# Mutations in a minibinder against cobyric acid synthase

## The starting design

The starting design is a 63-residue minibinder that lies along cobyric acid synthase from Clostridium sp., an enzyme of vitamin B12 biosynthesis. All structures and binding effects described here are predicted by computation and have not been measured.

Target sequence: MINNKKEAIKNYIENGKVFLSICGGYQLLGKYYTTLEGEKLEGLGILDIYTEAGNERFIGNTIIYNKEFDETYVGFENHSGRTYTRDLKPLGIVKLGKGNNGEDQKEGCIYKNTFCTYFHGSLLSKNPELADRLIKLALENKYNEVCLTSLDDTLEIKAKQSIINKFQ

Starting binder sequence: MDIDEDELEELRRELRQNAPVVSVDDVGIIIVEYDDDDGDGEITEDDFEEIEELLWEAVLSVQ

This is the structural model for those sequences.
């Protein structure tokens, strides 16, 4: 029996539509989540990733660098799941914090126009360049040329730079 | 691109506040955030079902 909801979600992602999936949403897109007791909860299986519960909760400020975009993102992590992304590109390499699993210095992942991360709350307000990237990608699904004018992100940029400078 | 600049600016501001669905000129962005830790630190099958429902509703809203 075909799951109509699962198929609709899969098609959204596979057709390159724009999606930002955070924490539990990130974990659901993978193959499975393994509980501390060893039970595997089946995910949607859209991404070739998996998650395992850990006993320690990763909590704190995070800084990551995406080499392809040449962009630094700041955020806050709060999660007990450890995610393993296999061959997917990460959202960034960890400069501060634990990231996906505390072992491989990767945070999040990107599959087509689906962006996954453990970065919580105000992610896009703290990282306006990522917000603009998501909008540009979405508009590029419909238009050949997309040009976004600059918004006044002065306060956001200053706050982000202050966090980066504090933890250099 | 033939989009109202005021409408686009409003949607960009909504996105910066992590709005769960942003749509302009029938082009959408879905954002789903669901904590994996509601005190005890483990996601459940019911949580996965709830997230799947949220995703499905969001997909329908941007179609």
């Amino acid at each position: 029996m075909i799951n109509n909801k699962k198929e609709a979600i899969k098609n959204y992602i596979e057709n390159g539509k724009v999606f930002l999936s955070i924490c539990g949403g990130y974990q659901l897109l993978g193959k499975y989540y393994t509980t501390l007791e060893g039970e595997k909860l089946e995910g949607l299986g859209i991404l070739d990733i998996y998650t395992e519960a850990g006993n320690e909760r990763f909590i704190g400020n995070t800084i990551i660098y995406n080499k392809e975009f040449d962009e630094t993102y700041v955020g806050f992590e709060n999660h007990s799941g450890r995610t393993y992304t296999r061959d997917l590109k990460p959202l960034g390499i960890v400069k501060l914090g634990k990231g996906n699993n505390g072992e491989d210095q990767k945070e999040g992942c990107i599959y087509k126009n689906t962006f996954c991360t453990y970065f919580h709350g105000s992610l896009l307000s703290k990282n306006p360049e990522l917000a603009d990237r998501l909008i540009k990608l979405a508009l590029e699904n419909k238009y050949n040329e997309v040009c976004l004018t600059s918004l006044d992100d002065t306060l956001e940029i200053k706050a982000k730079q202050s966090i980066i400078n504090k933890f250099q | 691109m033939d989009i109202d600049e005021d409408e686009l600016e409003e949607l960009r501001r909504e996105l910066r506040q992590n709005a769960p669905v942003v749509s302009v000129d029938d082009v959408g962005i879905i954002i789903v955030e669901y904590d994996d830790d509601d005190g005890d630190g483990e996601i459940t099958e019911d949580d996965f079902e709830e997230i799947e429902e949220l995703l499905w509703e969001a997909v329908l809203s941007v179609q």

The binder's first helix rests against target A131 and I135, with R12 and R16 forming salt bridges to target D132. Its second strand pairs backbone to backbone with the target between V18 and G24. A loop then passes target R57, S80 and Y33, and the second helix covers target L28, F19 and the helix bearing K5, I9 and Y12.

Each variant is compared with the template, the best design so far, which is initially the starting design.

## L15I, N18F, I30V and I43V

Predicted binding is reduced. In the binder's first helix, I15 trades contact with target A131 for L134. Just beyond, F18 reaches target I22 but cannot make the asparagine's hydrogen bond to the target L124 backbone, a plausible cost. Binder V30 preserves the strand pairing, and V43 stays against target Y33.

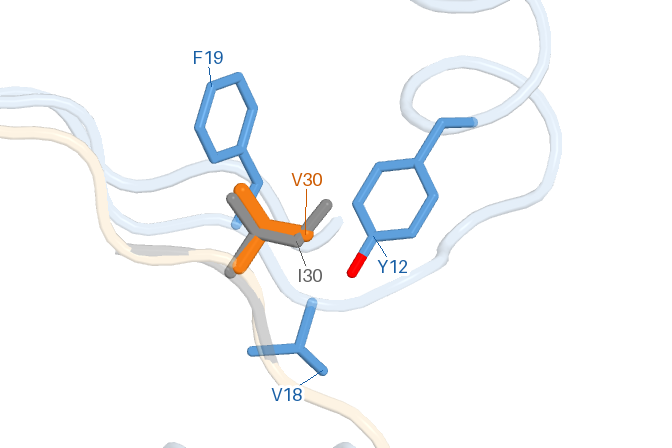
I30V beside target Y12, V18 and F19, with the old side chain gray, the new one orange and target residues blue. Throughout, dashed lines are the polar contacts of just the one model drawn; the text goes by what most predictions agree on, which may be fewer bonds.

## N18V

This mutation alone reduces predicted binding. Binder N18 hydrogen-bonds to the backbone of target L124, whereas valine makes no lasting contact. An exposed backbone needs a polar partner, which may explain why a hydrocarbon side chain serves less well here.

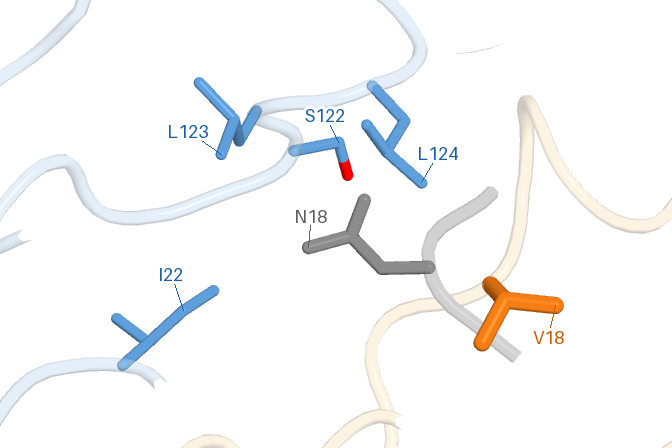
N18V with target I22, S122, L123 and L124.

## L15K, N18S, I31D and F48Q

Predicted binding is greatly reduced, and the binder cannot be placed reliably on the target. In the template, binder L15 touches target L124, A131 and I135, I31 touches L20, and F48 lies among L28, Y33 and L41. Making all three polar or charged, while shortening N18, probably removes too much hydrophobic contact, though no mutation can be singled out.

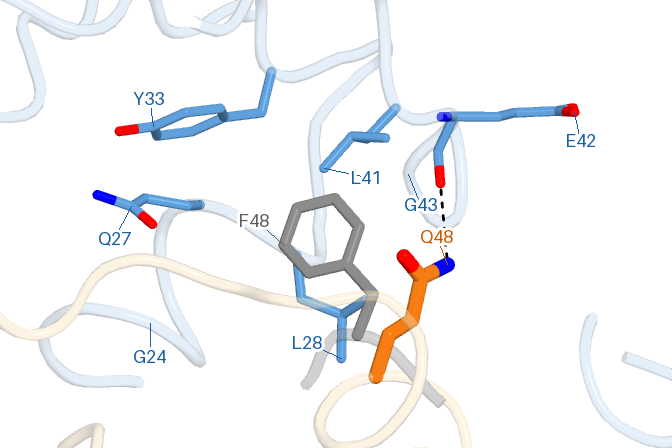
F48Q with target Q27, L28, Y33 and L41.

## I43V

Predicted binding is essentially unchanged, and the template stays. Valine in this binder loop keeps the isoleucine's contact with target Y33, and its backbone gains a hydrogen bond to that residue. The missing methyl group appears dispensable.

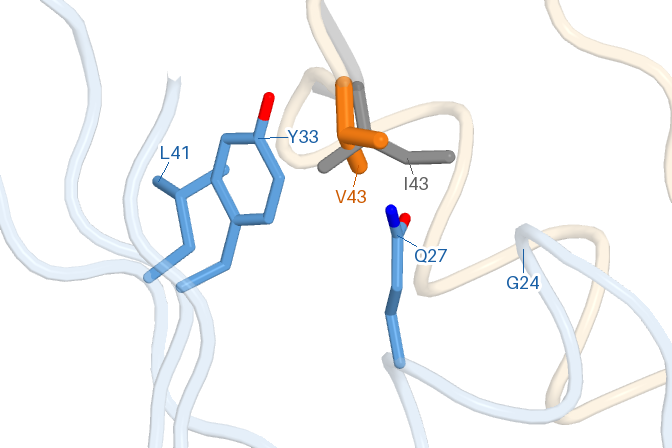
I43V with target G24, Q27, Y33 and L41.

## L8A, R12S, I29A and E33D

Together these sharply reduce predicted binding. Binder R12 bridges to target D132, hydrogen-bonds to the T149 backbone and lies along I135, L148 and L151; serine only grazes I135. In the strand, binder A29 keeps target V18 but loses L134, I135 and A138. Binder D33 retains the glutamate's hydrogen bonds and L8 was only marginally engaged, so the truncations at 12 and 29 are the likelier causes.

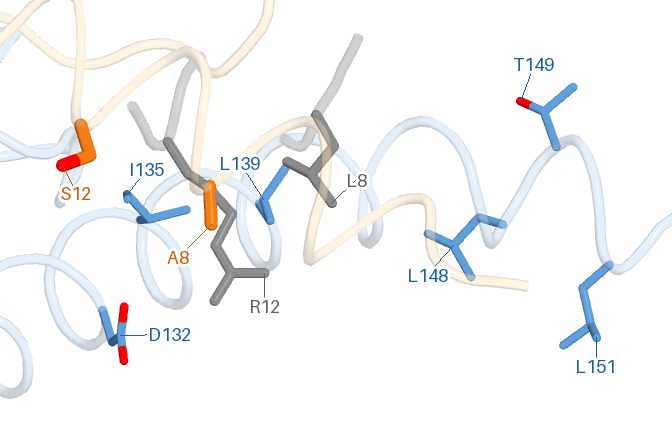
R12S and L8A with target D132, I135, L139, L148 and L151.

## L15K, I30T, I43V and E53W

Predicted binding is again greatly reduced. Binder K15 abandons the hydrophobic patch that leucine covered, which offers little to a charge, and binder N18 loses its hydrogen bond. Binder T30 keeps the strand pairing and hydrogen-bonds to target Y12, while W53 gives up a salt bridge to target K5. The lysine is a reasonable suspect, but it is not isolated.

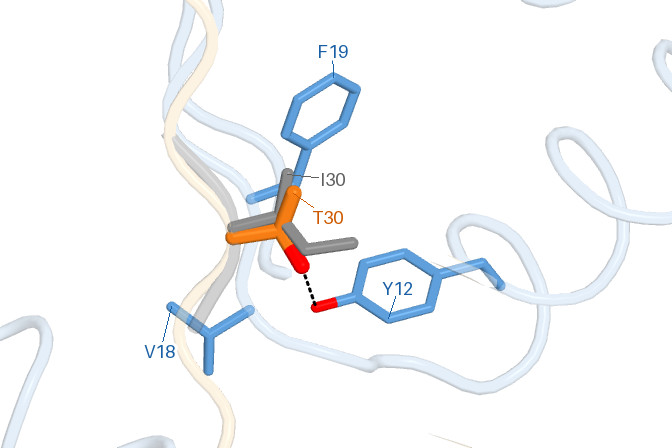
I30T with target Y12, V18 and F19.

## L15P, N18D, G39F and V59T

The result is a large reduction in predicted binding. Neither binder P15 nor D18 holds a target contact. Proline tends to disrupt a helix, and aspartate lacks asparagine's hydrogen-bond donor. Binder position 39 stays out of contact, and T59 in the second helix keeps target I9 and Y12 but loses A8.

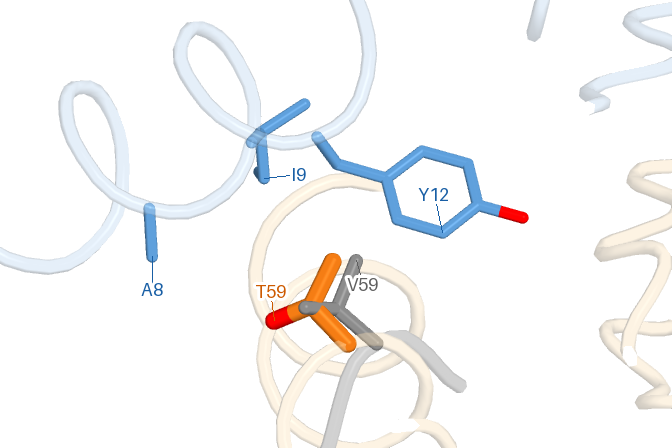
V59T with target A8, I9 and Y12.

## L15V

Predicted binding is improved, and this variant becomes the template. Binder V15 keeps target A131 and I135 but releases L124, which binder N18 now touches, while binder L11 gains I135. The smaller hydrophobic side chain may let its neighbours settle closer. Contacts are also lost elsewhere, so the explanation is tentative.

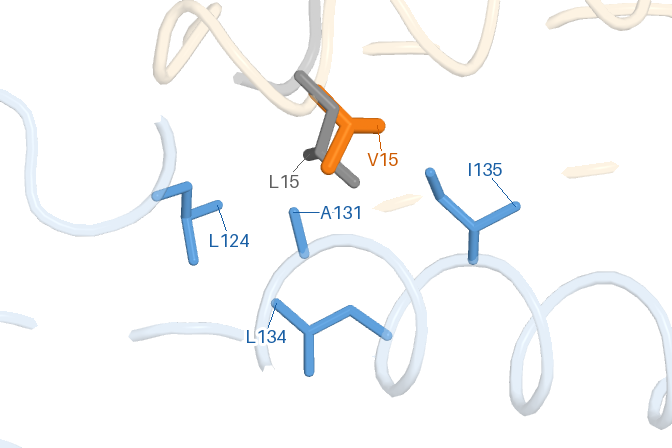
L15V with target L124, A131, L134 and I135.

## I30Q, D36Y, E42P and F48Y

This combination greatly reduces predicted binding. Binder Y36 loses the aspartate's salt bridge to target R57 and its hydrogen bonds to the S80 and G81 backbone. Binder P42 no longer reaches target T35 or L36, and Y48 loses target Q27 and Y33. Binder Q30 keeps its contacts but sets a polar group beside target F19. The cost could come from any of these or from their sum.

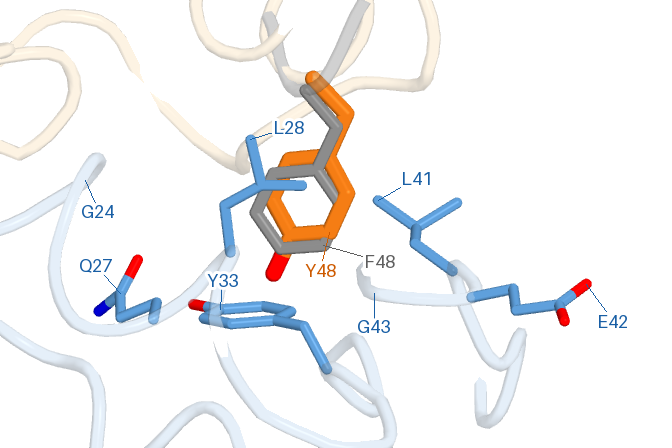
F48Y with target Q27, L28, Y33 and L41.

## R12M, R16M, G41Y and V59Y

Predicted binding is reduced. The methionines keep some hydrophobic contact, binder M12 with target I135 and M16 with P128 and A131, but the arginines' salt bridges to target D132 and D153 disappear. Leaving these acids without partners is a plausible cost. The backbone hydrogen bond at binder position 41 shifts from target S80 to R57, and Y59 touches the same residues as valine.

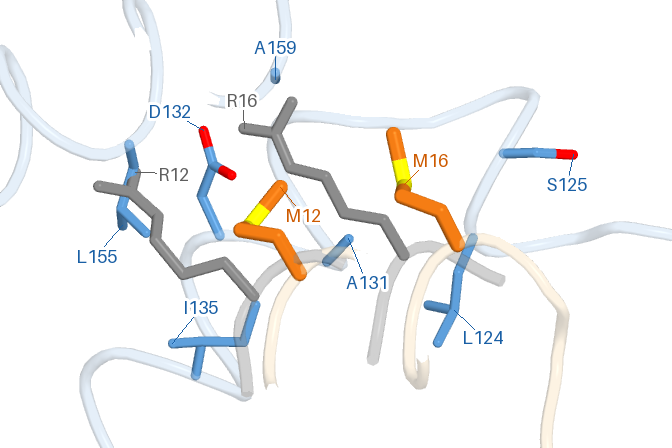
R16M and R12M with target L124, A131, D132 and I135.

## N18Q

There is no appreciable change in predicted binding, so the template retains asparagine. Glutamine keeps the hydrogen bond to the target L124 backbone and adds others to target S122 and the L123 backbone, while binder L11 loses target I135. The longer amide suits this loop, but more hydrogen bonds bring no evident gain.

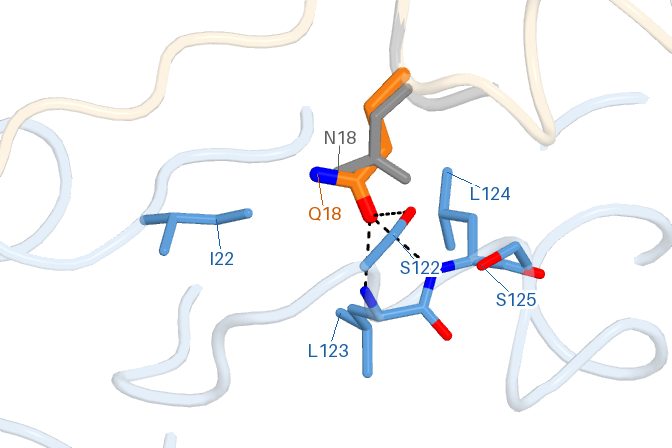
N18Q with target S122, L123 and L124.

## N18Q, D25E, E52F and W56Y

With these mutations predicted binding is improved, and all four pass into the template. Binder E52 touched only target L44, whereas F52 also meets M1, K5, K6 and I9, setting a ring against hydrophobic residues and lysine stems. Binder Y56 keeps the tryptophan's contacts with target K5 and A8, and Q18 makes the same bonds as before. Binder E25 keeps a backbone hydrogen bond to target K142 but loses the salt bridge. The phenylalanine is the likeliest contributor, although it is not tested alone.

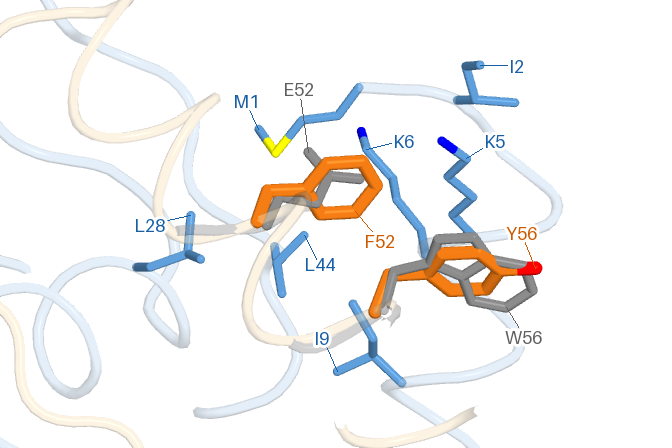
E52F and W56Y with target M1, K5, K6, I9 and L44.

## L11D, E25L, V27L and I31V

Predicted binding is strongly reduced. Binder D11 loses the leucine's contacts with target I135 and L139, and L25 lets go of target K142. Binder L27 touches target I135 instead of A138, L139 and K142, while V31 keeps target L20. A charge beside this hydrophobic helix face, along with a differently shaped side chain at 27, may loosen the whole region.

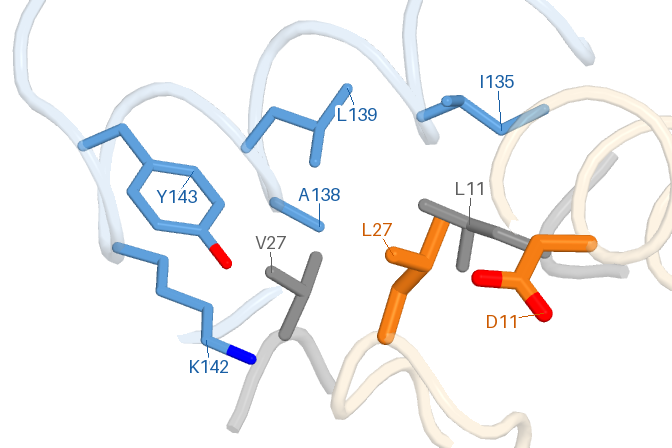
V27L and L11D with target I135, A138, L139 and K142.

## V15I, R16M, E25D and E42Q

Predicted binding stays about level, and none is adopted. Binder I15 adds target L124, M16 exchanges its salt bridges for contact with target L124 and S125, and D25 loses target K142. Binder Q42 replaces a like-charge approach to target E37 with a hydrogen bond, and the binder's N-terminus pairs with the backbone of target E145 and C147. Gains may offset losses, but R16 is evidently replaceable in this setting, where R12 remains.

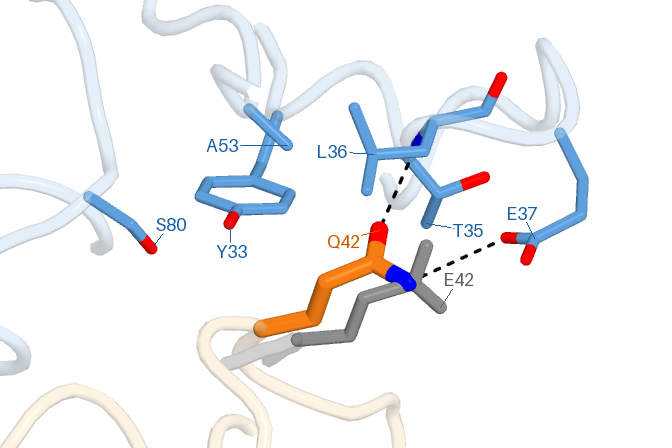
E42Q with target T35, L36, E37 and A53.

## D36P, I43M, T44D and F48M

These leave predicted binding effectively unchanged and are not kept. Binder P36 loses the aspartate's polar bonds, including the bridge to target R57, and touches G24. Binder M48 keeps target L28 and L41, while M43 covers target Q27 and Y33, both formerly touched by F48, which may compensate. Position 44 only brushes target L41 either way. The contacts do not explain why losing D36 is tolerated.

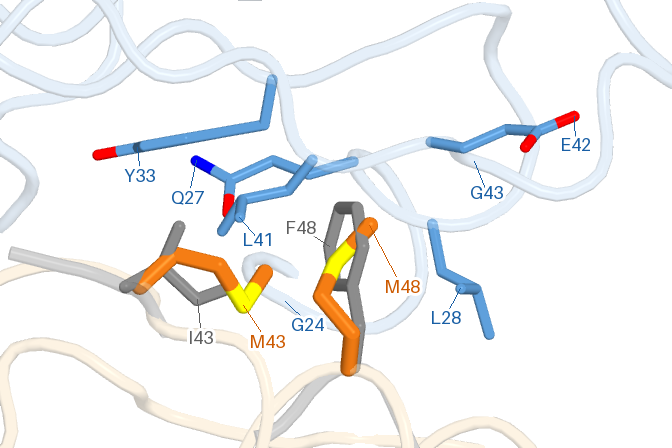
F48M and I43M with target Q27, L28, Y33 and L41.

## I43M

On its own, this mutation leaves predicted binding much the same, and the template stands. Binder M43 touches target Y33 as isoleucine does and adds a backbone hydrogen bond to it. The position seems to accept several aliphatic shapes.

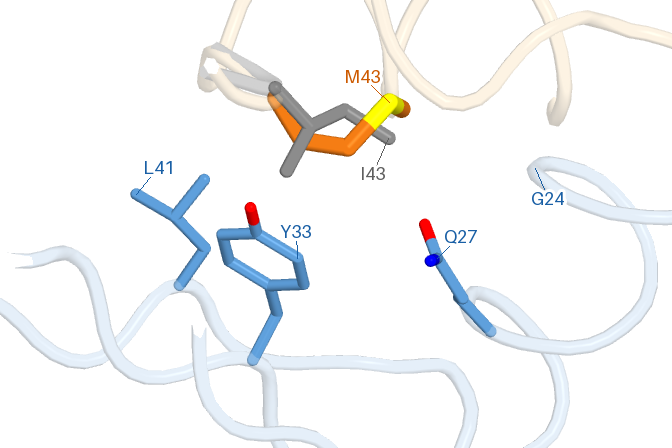
I43M with target G24, Q27, Y33 and L41.

## E45K

Predicted binding is practically unchanged, so glutamate stays. The charge reversal removes a like-charge approach between the binder's second helix and target E39, but lysine forms no salt bridge and only skims target L41. The repulsion is probably weak.

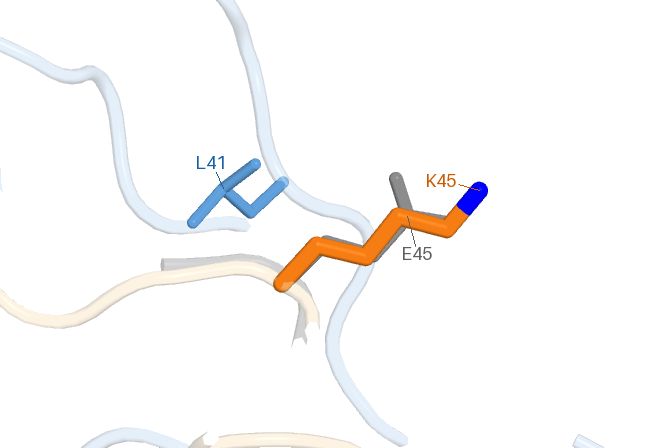
E45K beside target L41.

## E53D

Predicted binding holds steady, and the mutation is not adopted. The shorter acid loses the salt bridge from the binder's second helix to target K5. That pair seems to contribute little, as is common for charges that water can reach.

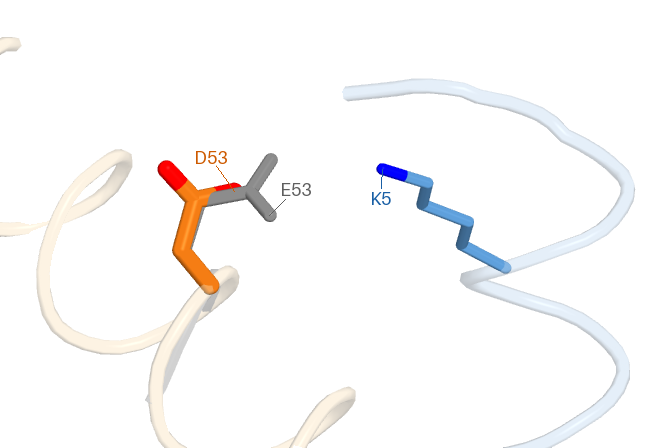
E53D beside target K5.

## V27R, F52L, Y56F and V59W

Predicted binding is reduced. Binder R27 leaves target A138, L139 and K142 for N141. Binder L52 keeps target K5 and L44 and gains I2, but loses M1, K6 and I9. Binder F56 retains the tyrosine's contacts, and W59 adds target A8. Poorer hydrophobic fit at 27 and 52 is the most plausible reason, though their shares cannot be separated.

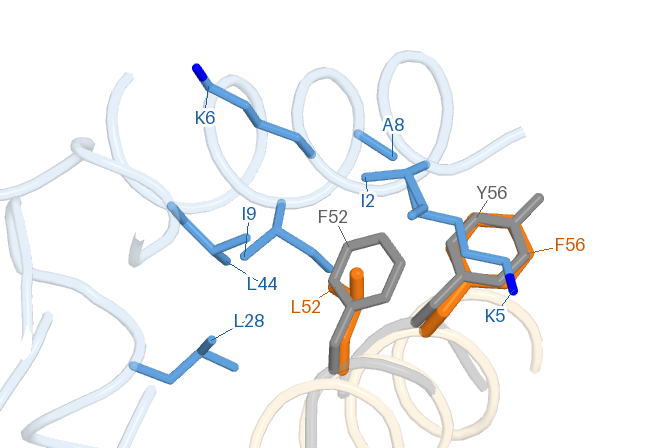
F52L and Y56F with target K5, K6, A8, I9 and L44.

## The final design

The best design carries L15V, N18Q, D25E, E52F and W56Y. Its predicted binding is improved over the start, and its interface is modelled with confidence.

Final binder sequence: MDIDEDELEELRREVRQQAPVVSVEDVGIIIVEYDDDDGDGEITEDDFEEIFELLYEAVLSVQ

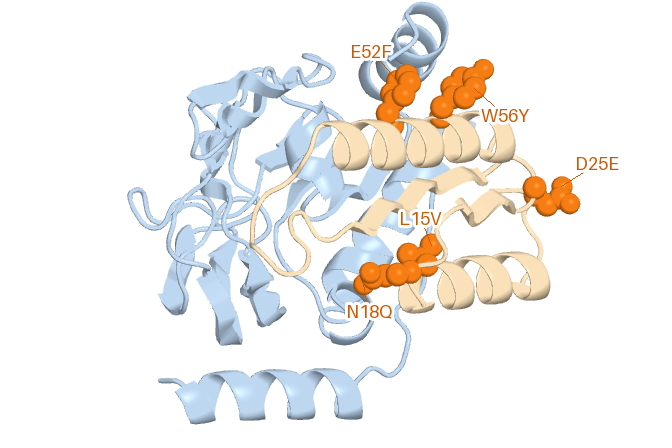
The final complex, with the target pale blue, the binder pale orange and side chains that differ from the start as orange spheres.

## What the predictions favor against this target

The predictions favor a central strand, binder residues 30 to 34, paired with the target backbone and flanked by hydrophobic contacts. On one side, binder L11, V15, V27 and I29 cover the target helix from A131 to L139. Valine at 15 gives the only predicted improvement traced to a single mutation. On the other side, the favored arrangement has F52 against target I9 and L44, with nonpolar residues at 48 and 43 facing target L28 and Y33.

Among polar contacts, the predictions favor an amide at binder position 18, either asparagine or glutamine, for the target backbone at L124. They also support keeping R12 opposite target D132, although that evidence comes from combined mutations. Binder R16 and D36 can each be replaced in some combinations, and the charges at 45 and 53 appear to matter little.

The changes to avoid are those accompanying reduced predicted binding: a hydrophobic residue at 18, lysine or proline at 15, a charge at 11 or 31, a larger side chain at 27, and truncation at 12 or 29. Of these, only valine at 18 is tested alone, so the rest are cautions drawn from groups of mutations.